Scientist: The starting design is an antibody Fv against a bacterial DUF433 domain-containing protein.

The target is MKTYSEVITISPEIMHGTPVFSGTRVPIQTAIDYFKGGETIDDFLEGFPSVTKEQVLQLLDLLVTNLPVFAA

The Fv is VH: QVQLQESGPGLVKPSQTLSLTCTVSGYSITRVFYWNWIRQHPGKGLEWIGYIYSDGSIDYNPSLKSRVTISRDTSKNQFSLKLSSVTAADTAVYYCARAGYDHFYWGQGTLVTVSS VL: DVVMTQSPLSLPVTLGQPASISCRSSQSLQDEGVPAYLEWFQQRPGQSPRLLIYGGSTRFSGVPDRFSGSGSGTDFTLKISRVEAEDVGVYYCYQDYSTPGTFGQGTKLEIK

Predicted starting complex, target first:
């Protein structure tokens, strides 16, 4: 299982500590804005070629992994 | 492929407003990018003027902020620059550009001369 | 404003020889773990600028591999391993770490 830090890098105080895809300057919020706007993963990747499909899929996996687990 | 084309009057009189339009093809200007204006003075360097972002938010070079307005028309896939109270110092080639962290695409540029 | 200082401002080079252009910023352009907010543009005579290098060292798509960028923090270098006739033009570094984005003065590369 990928950890948060392997997928996302949080920029220090520049630009308000914006999380980016690791190894890039592309904010995670940029991808989220695409998806909220109805754009596909492929549309996002076409617009931001420094991000890989694997990185986006790993981001989505982390969202599920980090959901709270409730005792039954 | 992204294409950007500047248009507007090539000659503007002092004290008037310079008005330019960038027509974008290949992508919608509502996509999450920075839509920039940049100018190049004759025999001098480049100067960033400002951008409009996909959510409609705008930022300007503080040196020009009192005179500059950037706007967009999403129905025509265009964004525009207005620079008021021009002087000879505003003579330059004006470029529009799309930027977004890992790319930077420039328009062809249009010369605007400020002269009586 | 972040001041970007290029050297040299004029760079005559013999065909086939290497060229090196320096860019220094008045403040750091890089956060730890994030590529630098430093771009290199090429402007051939009579043309618009085009992106060569972004993030300090990453070559943009379609740019020949004889171009390379290096450096970090405040000191950056653009290198051309073997200059070709088509490389004539003016080269600019640019930062967008702090608003306003600012350009270096340009380096005019000529074949001597």
């Amino acid at each position: 299982m990928k950890t948060y830090s392997e997928v996302i890098t949080i920029s220090p105080e520049i630009m308000h500590g914006t999380p980016v895809f690791s190894g890039t300057r592309v904010p995670i919020q940029t991808a989220i804005d695409y998806f909220k706007g109805g754009e596909t993963i492929d549309d996002f990747l076409e617009g931001f070629p420094s991000v890989t499909k694997e990185q986006v899929l790993q981001l989505l996996d982390l969202l599920v992994t980090n959901l709270p687990v409730f005792a039954a | 492929q992204v294409q950007l084309q500047e248009s507007g009057p090539g000659l503007v009189k002092p004290s008037q407003t310079l008005s330019l339009t960038c027509t974008v093809s290949g992508y919608s200007i509502t996509r999450v990018f920075y839509w920039n204006w940049i100018r190049q003075h004759p025999g001098k360097g480049l100067e960033w003027i400002g951008y409009i972002y996909s959510d409609g938010s705008i930022d300007y070079n503080p040196s020009l902020k009192s005179r500059v307005t950037i706007s967009r028309d999403t129905s025509k896939n265009q964004f525009s620059l207005k620079l008021s109270s021009v002087t000879a110092a505003d003579t330059a080639v004006y470029y529009c550009a799309r930027a977004g962290y890992d790319h930077f695409y420039w328009g062809q540029g249009t010369l605007v001369t400020v002269s009586s | 404003d972040v001041v970007m200082t290029q050297s040299p401002l004029s760079l005559p080079v013999t065909l086939g020889q290497p060229a090196s252009i320096s860019c220094r910023s008045s403040q750091s352009l890089q956060d730890e773990g994030v590529p630098a907010y430093l771009e290199w543009f090429q402007q051939r005579p009579g043309q618009s600028p085009r992106l060569l290098i972004y993030g300090g060292s990453t070559r943009f798509s379609g740019v020949p591999d004889r171009f390379s960028g290096s450096g970090s923090g405040t000191d950056f270098t653009l290198k051309i391993s073997r200059v070709e006739a088509e490389d004539v033009g003016v080269y600019y570094c640019y930062q967008d770490y702090s608003t306003p984005g600012t350009f270096g003065q340009g380096t005019k590369l000529e074949i001597k």

How does it sit?

Colleague: Numbering each chain sequentially, VL Val34 through Tyr37, Glu39 and Asp96 surround target Arg25, the last two forming salt bridges. VH CDR-H3 spans target Arg25 to Pro27 and Gly47 to Ser50, while CDR-H1 lies against target Asp33, Tyr34 and nearby acidic residues. All structures and binding outcomes here are computed, not measured.

Scientist: Would it bind better or worse after VH Tyr27Phe + Tyr101Glu + His103Thr + VL Asp31Tyr?

Colleague: Better, by prediction, making this the current lead. VL Tyr31 extends packing from target Ile14 to Glu13 and Met15, and hydrogen-bonds to the Met15 backbone. VH Glu101 keeps the tyrosine's contacts, while Phe27 and Thr103 give up hydrogen bonds. The added packing may help, but no change is isolated.

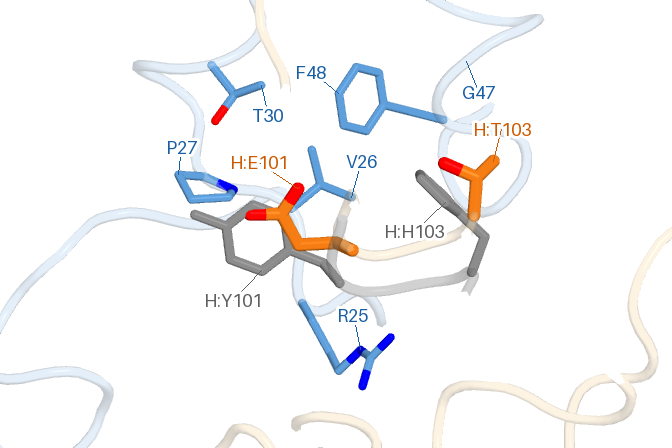
VH Tyr101Glu + His103Thr near target Arg25, Pro27 and Gly47, with old side chains gray, new ones orange and target residues blue. Dashes in these pictures mark polar contacts in a single prediction; a bond that most other predictions lack is treated as absent in the text.

Scientist: True or false: VH Arg31Tyr + Glu101Thr + Asp102Phe + VL Tyr37Leu would boost affinity.

Colleague: False; predicted affinity falls sharply, and no reliable pose emerges. The changes remove VH Arg31's salt bridge to target Glu39 and the VH Asp102 side chain that hydrogen-bonds to target Ser50, either of which could matter.

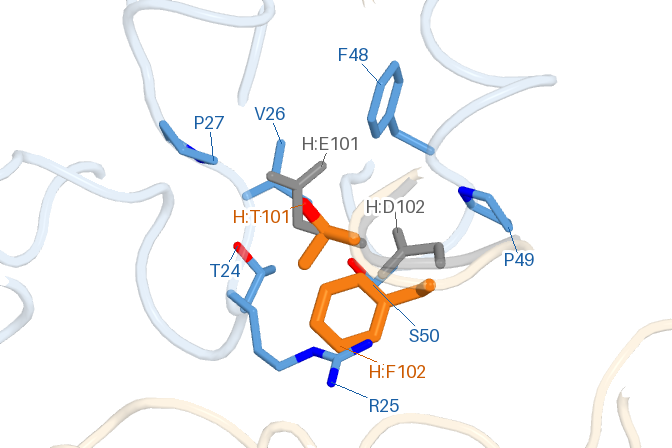
VH Asp102Phe + Glu101Thr, laid onto the earlier pose, near target Arg25, Phe48 and Ser50.

Scientist: Would VH Val32Phe + VL Tyr31Glu + Tyr37Trp + Leu38Phe make a stronger or weaker binder?

Colleague: Weaker, as modelled. VL Trp37 reaches target Met15, but VL Glu31 covers less than the tyrosine did. VH Phe32 loses target Phe48, and VH Glu101 loses target Pro27. The lost packing may outweigh the gain.

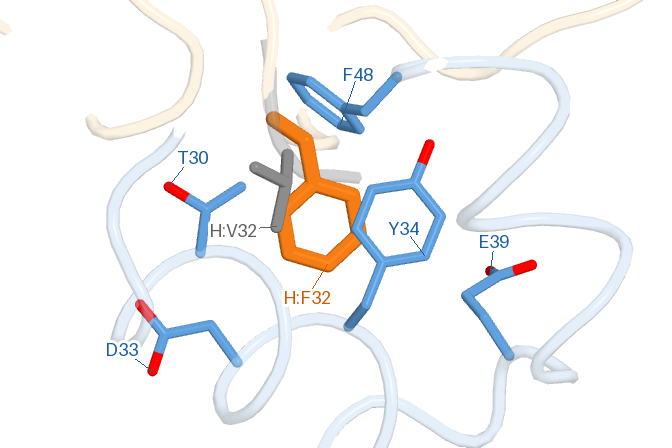
VH Val32Phe near target Asp33, Tyr34 and Phe48.

Scientist: Judge VH Asp102Pro + VL Tyr31Gln + Gly33Ala + Leu38Glu: does binding drop?

Colleague: Yes, the prediction drops steeply, with no dependable pose. Proline cannot reproduce VH Asp102's side-chain hydrogen bonding, and VL position 31 loses its ring, though neither can be blamed alone.

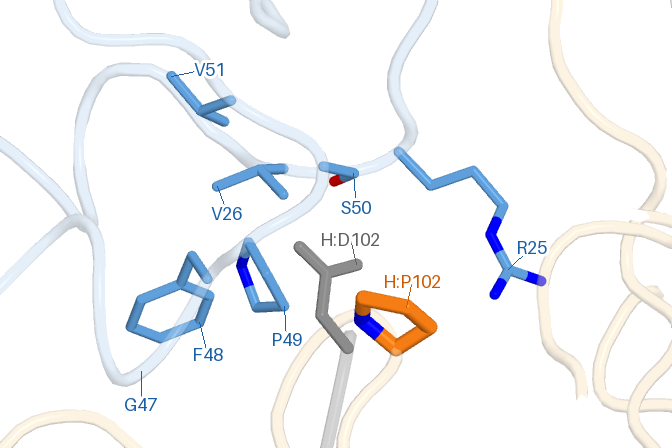
VH Asp102Pro near target Phe48, Pro49 and Ser50.

Scientist: I'm worried VH Phe27Tyr + Tyr53Asp + Thr103Val + VL Gly33Asn might wreck binding. Should I be?

Colleague: Yes, binding is predicted to worsen, and the pose becomes uncertain. The original residues only graze the target, so contacts explain little, although VH Asp53 might be repelled by target Asp33.

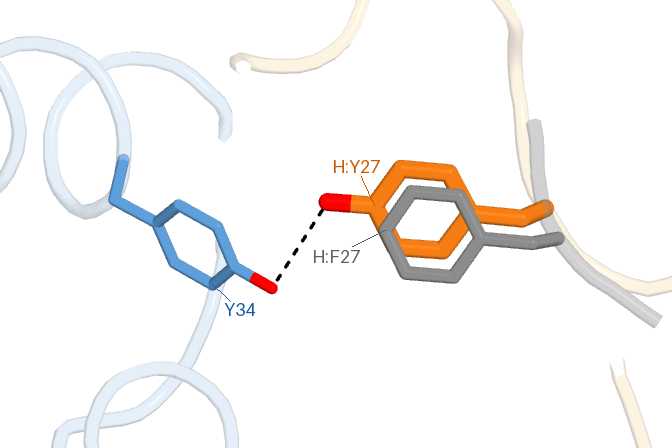
VH Phe27Tyr near target Tyr34.

Scientist: Should I expect VH Phe33Tyr + Ser54Tyr + VL Tyr37Phe + Asp96Thr to boost binding?

Colleague: Yes, a boost is predicted, and this becomes the current lead. VH Tyr54 packs and hydrogen-bonds with target Asp33, where serine made no lasting contact. VL Phe37 adds target Met15 alongside Arg25. VH Tyr33 stays against target Phe48, and VL Thr96 gives up a marginal contact. Both additions plausibly contribute.

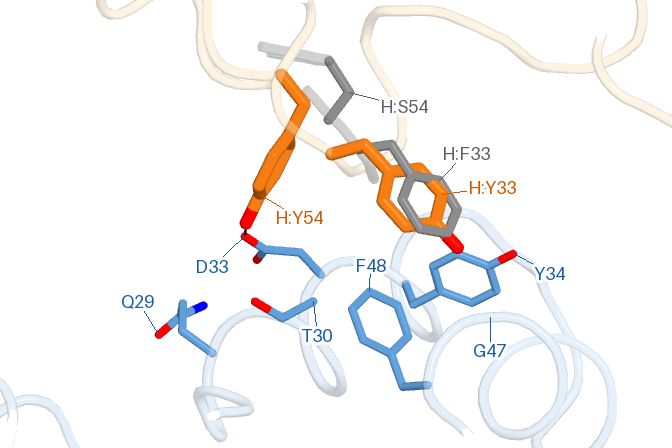
VH Phe33Tyr + Ser54Tyr near target Asp33, Tyr34 and Phe48.

Scientist: Is binding better or worse after VH Asp102Lys alone?

Colleague: Much worse, the predictions say, with no credible pose. Aspartate lies against target Phe48 to Ser50, hydrogen-bonding to Ser50's backbone and side chain. A long, positive lysine presumably cannot replace that short acceptor.

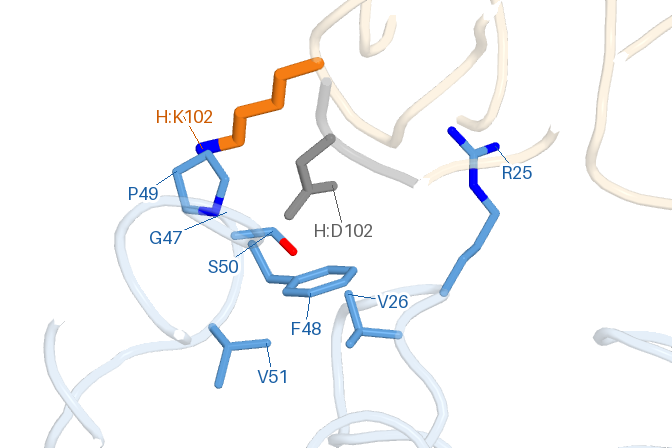
VH Asp102Lys near target Phe48, Pro49 and Ser50.

Scientist: True or false: VH Val32Ser would raise affinity.

Colleague: True, computed affinity goes up, and the current lead takes this change. Serine keeps target Tyr34 and lets go of Phe48, while neighbouring VH Tyr33 gains packing and a hydrogen bond with target Tyr34. The smaller residue may give that ring room to settle.

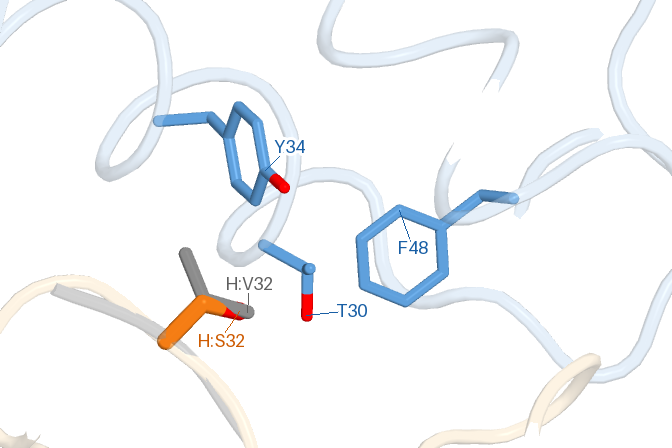
VH Val32Ser near target Thr30, Tyr34 and Phe48.

Scientist: Would you call VL Pro35Tyr stronger or weaker?

Colleague: Weaker, by prediction. Proline rests against target Gly23 to Arg25, whereas tyrosine meets target Pro49 and Ser50 in a different pose. The original site probably suits a compact, rigid residue.

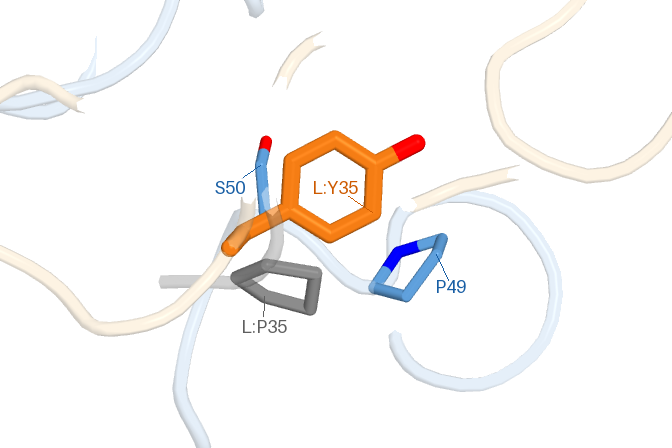
VL Pro35Tyr near target Pro49 and Ser50, with the old binder laid onto the new pose.

Scientist: Judge VH Tyr33Gln + Asp102Phe + VL Glu39Trp + Gly55Asp: does binding drop?

Colleague: Yes, modelled binding drops heavily. The pose shifts, VH Gln33 loses target Tyr34 and Phe48, VH Phe102 lacks the hydrogen bonds to target Ser50, and VL Trp39 forfeits the salt bridge to target Arg25. New salt bridges from VH Arg31 to target Asp43 and Glu46 apparently cannot compensate.

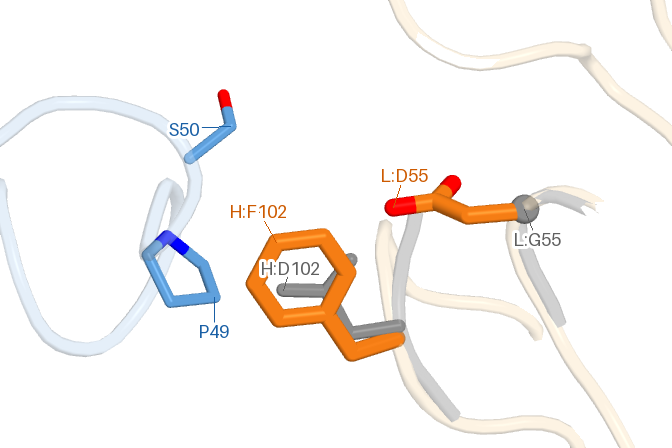
VH Asp102Phe + VL Gly55Asp, with target Pro49 and Ser50 and the old binder laid onto the new pose.

Scientist: Should I worry about VL Gly55Leu?

Colleague: Yes, binding is predicted to worsen greatly, leaving no trustworthy pose. This CDR-L2 glycine only brushes target Arg25, so a side chain might crowd the arginine's pocket or strain the loop.

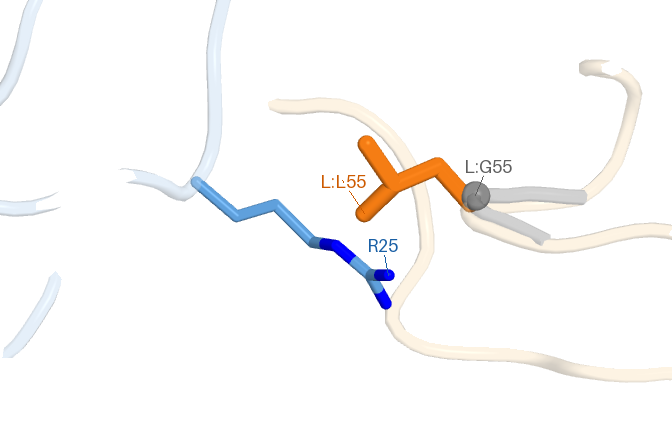
VL Gly55Leu, laid onto the earlier pose, near target Arg25.

Scientist: Should I expect VH Asp102Glu to boost binding?

Colleague: No, expect a large decline. Glutamate keeps the charge and the hydrogen bonds to target Ser50, and even adds packing with target Val26, so contacts don't explain it. Given lysine's result too, the site may require aspartate's short length.

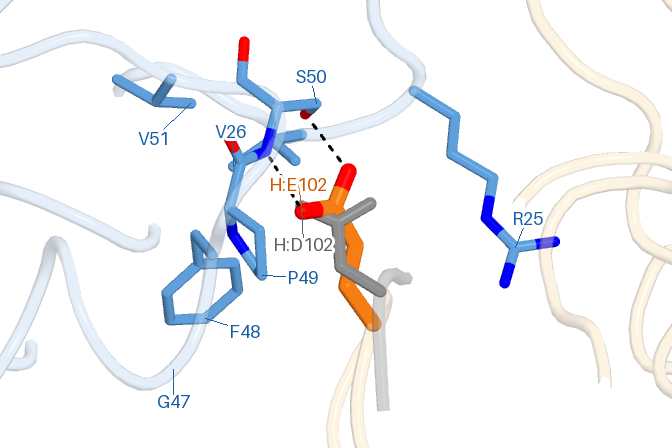
VH Asp102Glu near target Val26, Phe48 and Ser50.

Scientist: Better or worse after VL Gly101Pro?

Colleague: Neither; predicted binding is similar, and the current lead stays. Neither residue at this CDR-L3 position makes lasting contact with the target.

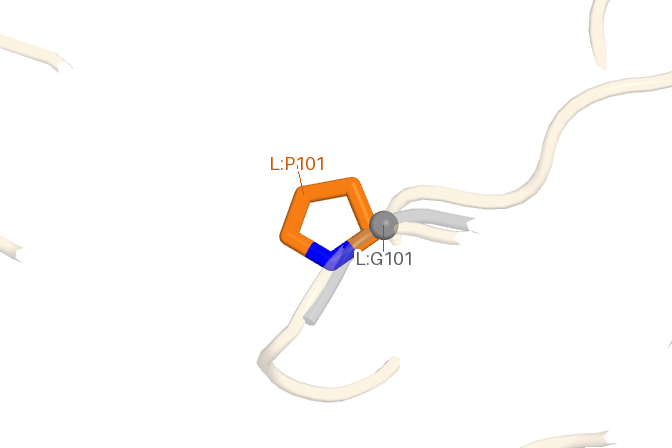
VL Gly101Pro, with no target residue close enough to draw.

Scientist: True or false: VL Pro100Val would boost affinity.

Colleague: True, modelled affinity rises, so this becomes the current lead. Contacts don't account for it: neither residue engages the target, and VH Arg31 even loses packing with target Gly37. An indirect effect on loop shape is possible.

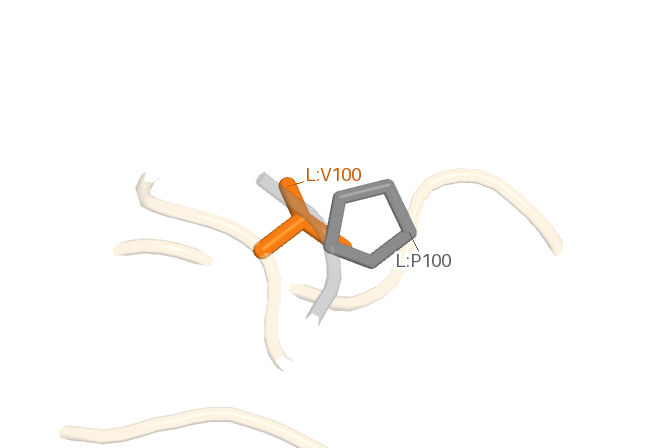
VL Pro100Val, with no target residue close enough to draw.

Scientist: Would VH Arg31Tyr alone be stronger or weaker?

Colleague: Far weaker, as computed. Tyrosine packs against target Gly37 and Glu39 and hydrogen-bonds to the Gly37 backbone, but the Glu39 salt bridge disappears, as does VH Tyr33's hydrogen bond to target Tyr34. This acidic patch seems to want a positive partner.

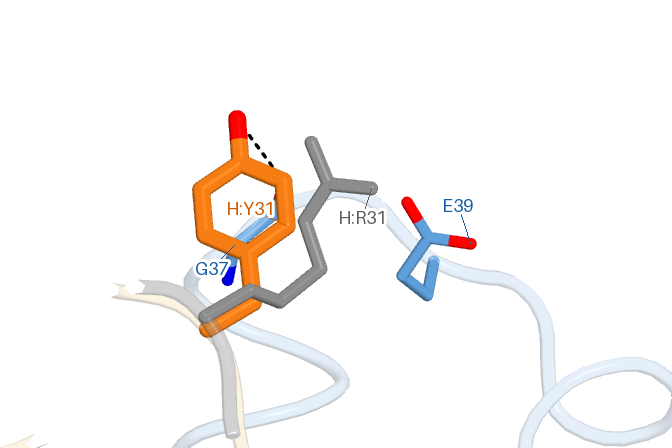
VH Arg31Tyr near target Gly37 and Glu39.

Scientist: Which design comes out best?

Colleague: The current lead, carrying VH Tyr27Phe + Val32Ser + Phe33Tyr + Ser54Tyr + Tyr101Glu + His103Thr + VL Asp31Tyr + Tyr37Phe + Asp96Thr + Pro100Val. It is predicted to bind far better than the start, with a confidently modelled interface.

Its sequence is VH: QVQLQESGPGLVKPSQTLSLTCTVSGFSITRSYYWNWIRQHPGKGLEWIGYIYYDGSIDYNPSLKSRVTISRDTSKNQFSLKLSSVTAADTAVYYCARAGEDTFYWGQGTLVTVSS VL: DVVMTQSPLSLPVTLGQPASISCRSSQSLQYEGVPAFLEWFQQRPGQSPRLLIYGGSTRFSGVPDRFSGSGSGTDFTLKISRVEAEDVGVYYCYQTYSTVGTFGQGTKLEIK

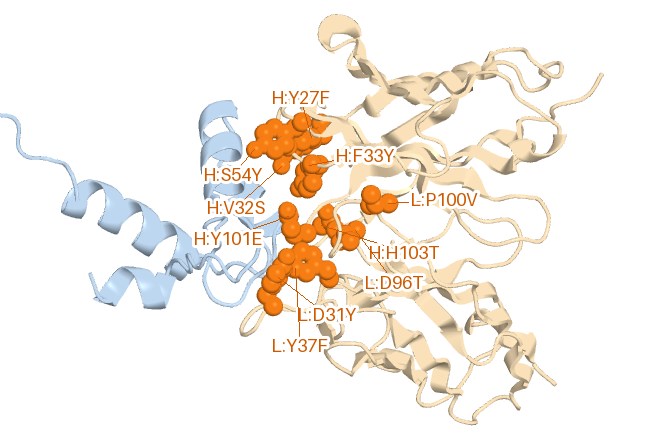
The whole final complex, target pale blue and binder pale orange, with side chains that differ from the start as orange spheres.

Scientist: What does this target want from a binder?

Colleague: The predictions favor aspartate at VH 102 for target Ser50, arginine at VH 31 for target Glu39, and a small residue at VH 32 beside Tyr33, which meets target Tyr34 and Phe48. Around target Arg25, they favor compact VL Pro35 and Gly55, with backbone hydrogen bonds from VH 101 and VL 36 and a salt bridge from VL Glu39. Aromatics at VL 31 and 37 cover target Ile14 and Met15, and VH Tyr54 meets target Asp33, though these gains come only from combined trials. Valine is favored at VL 100, for unclear reasons. Avoid bulk at VL 35 and 55, losing the charge at VH 31, and replacing VH Asp102, even with glutamate.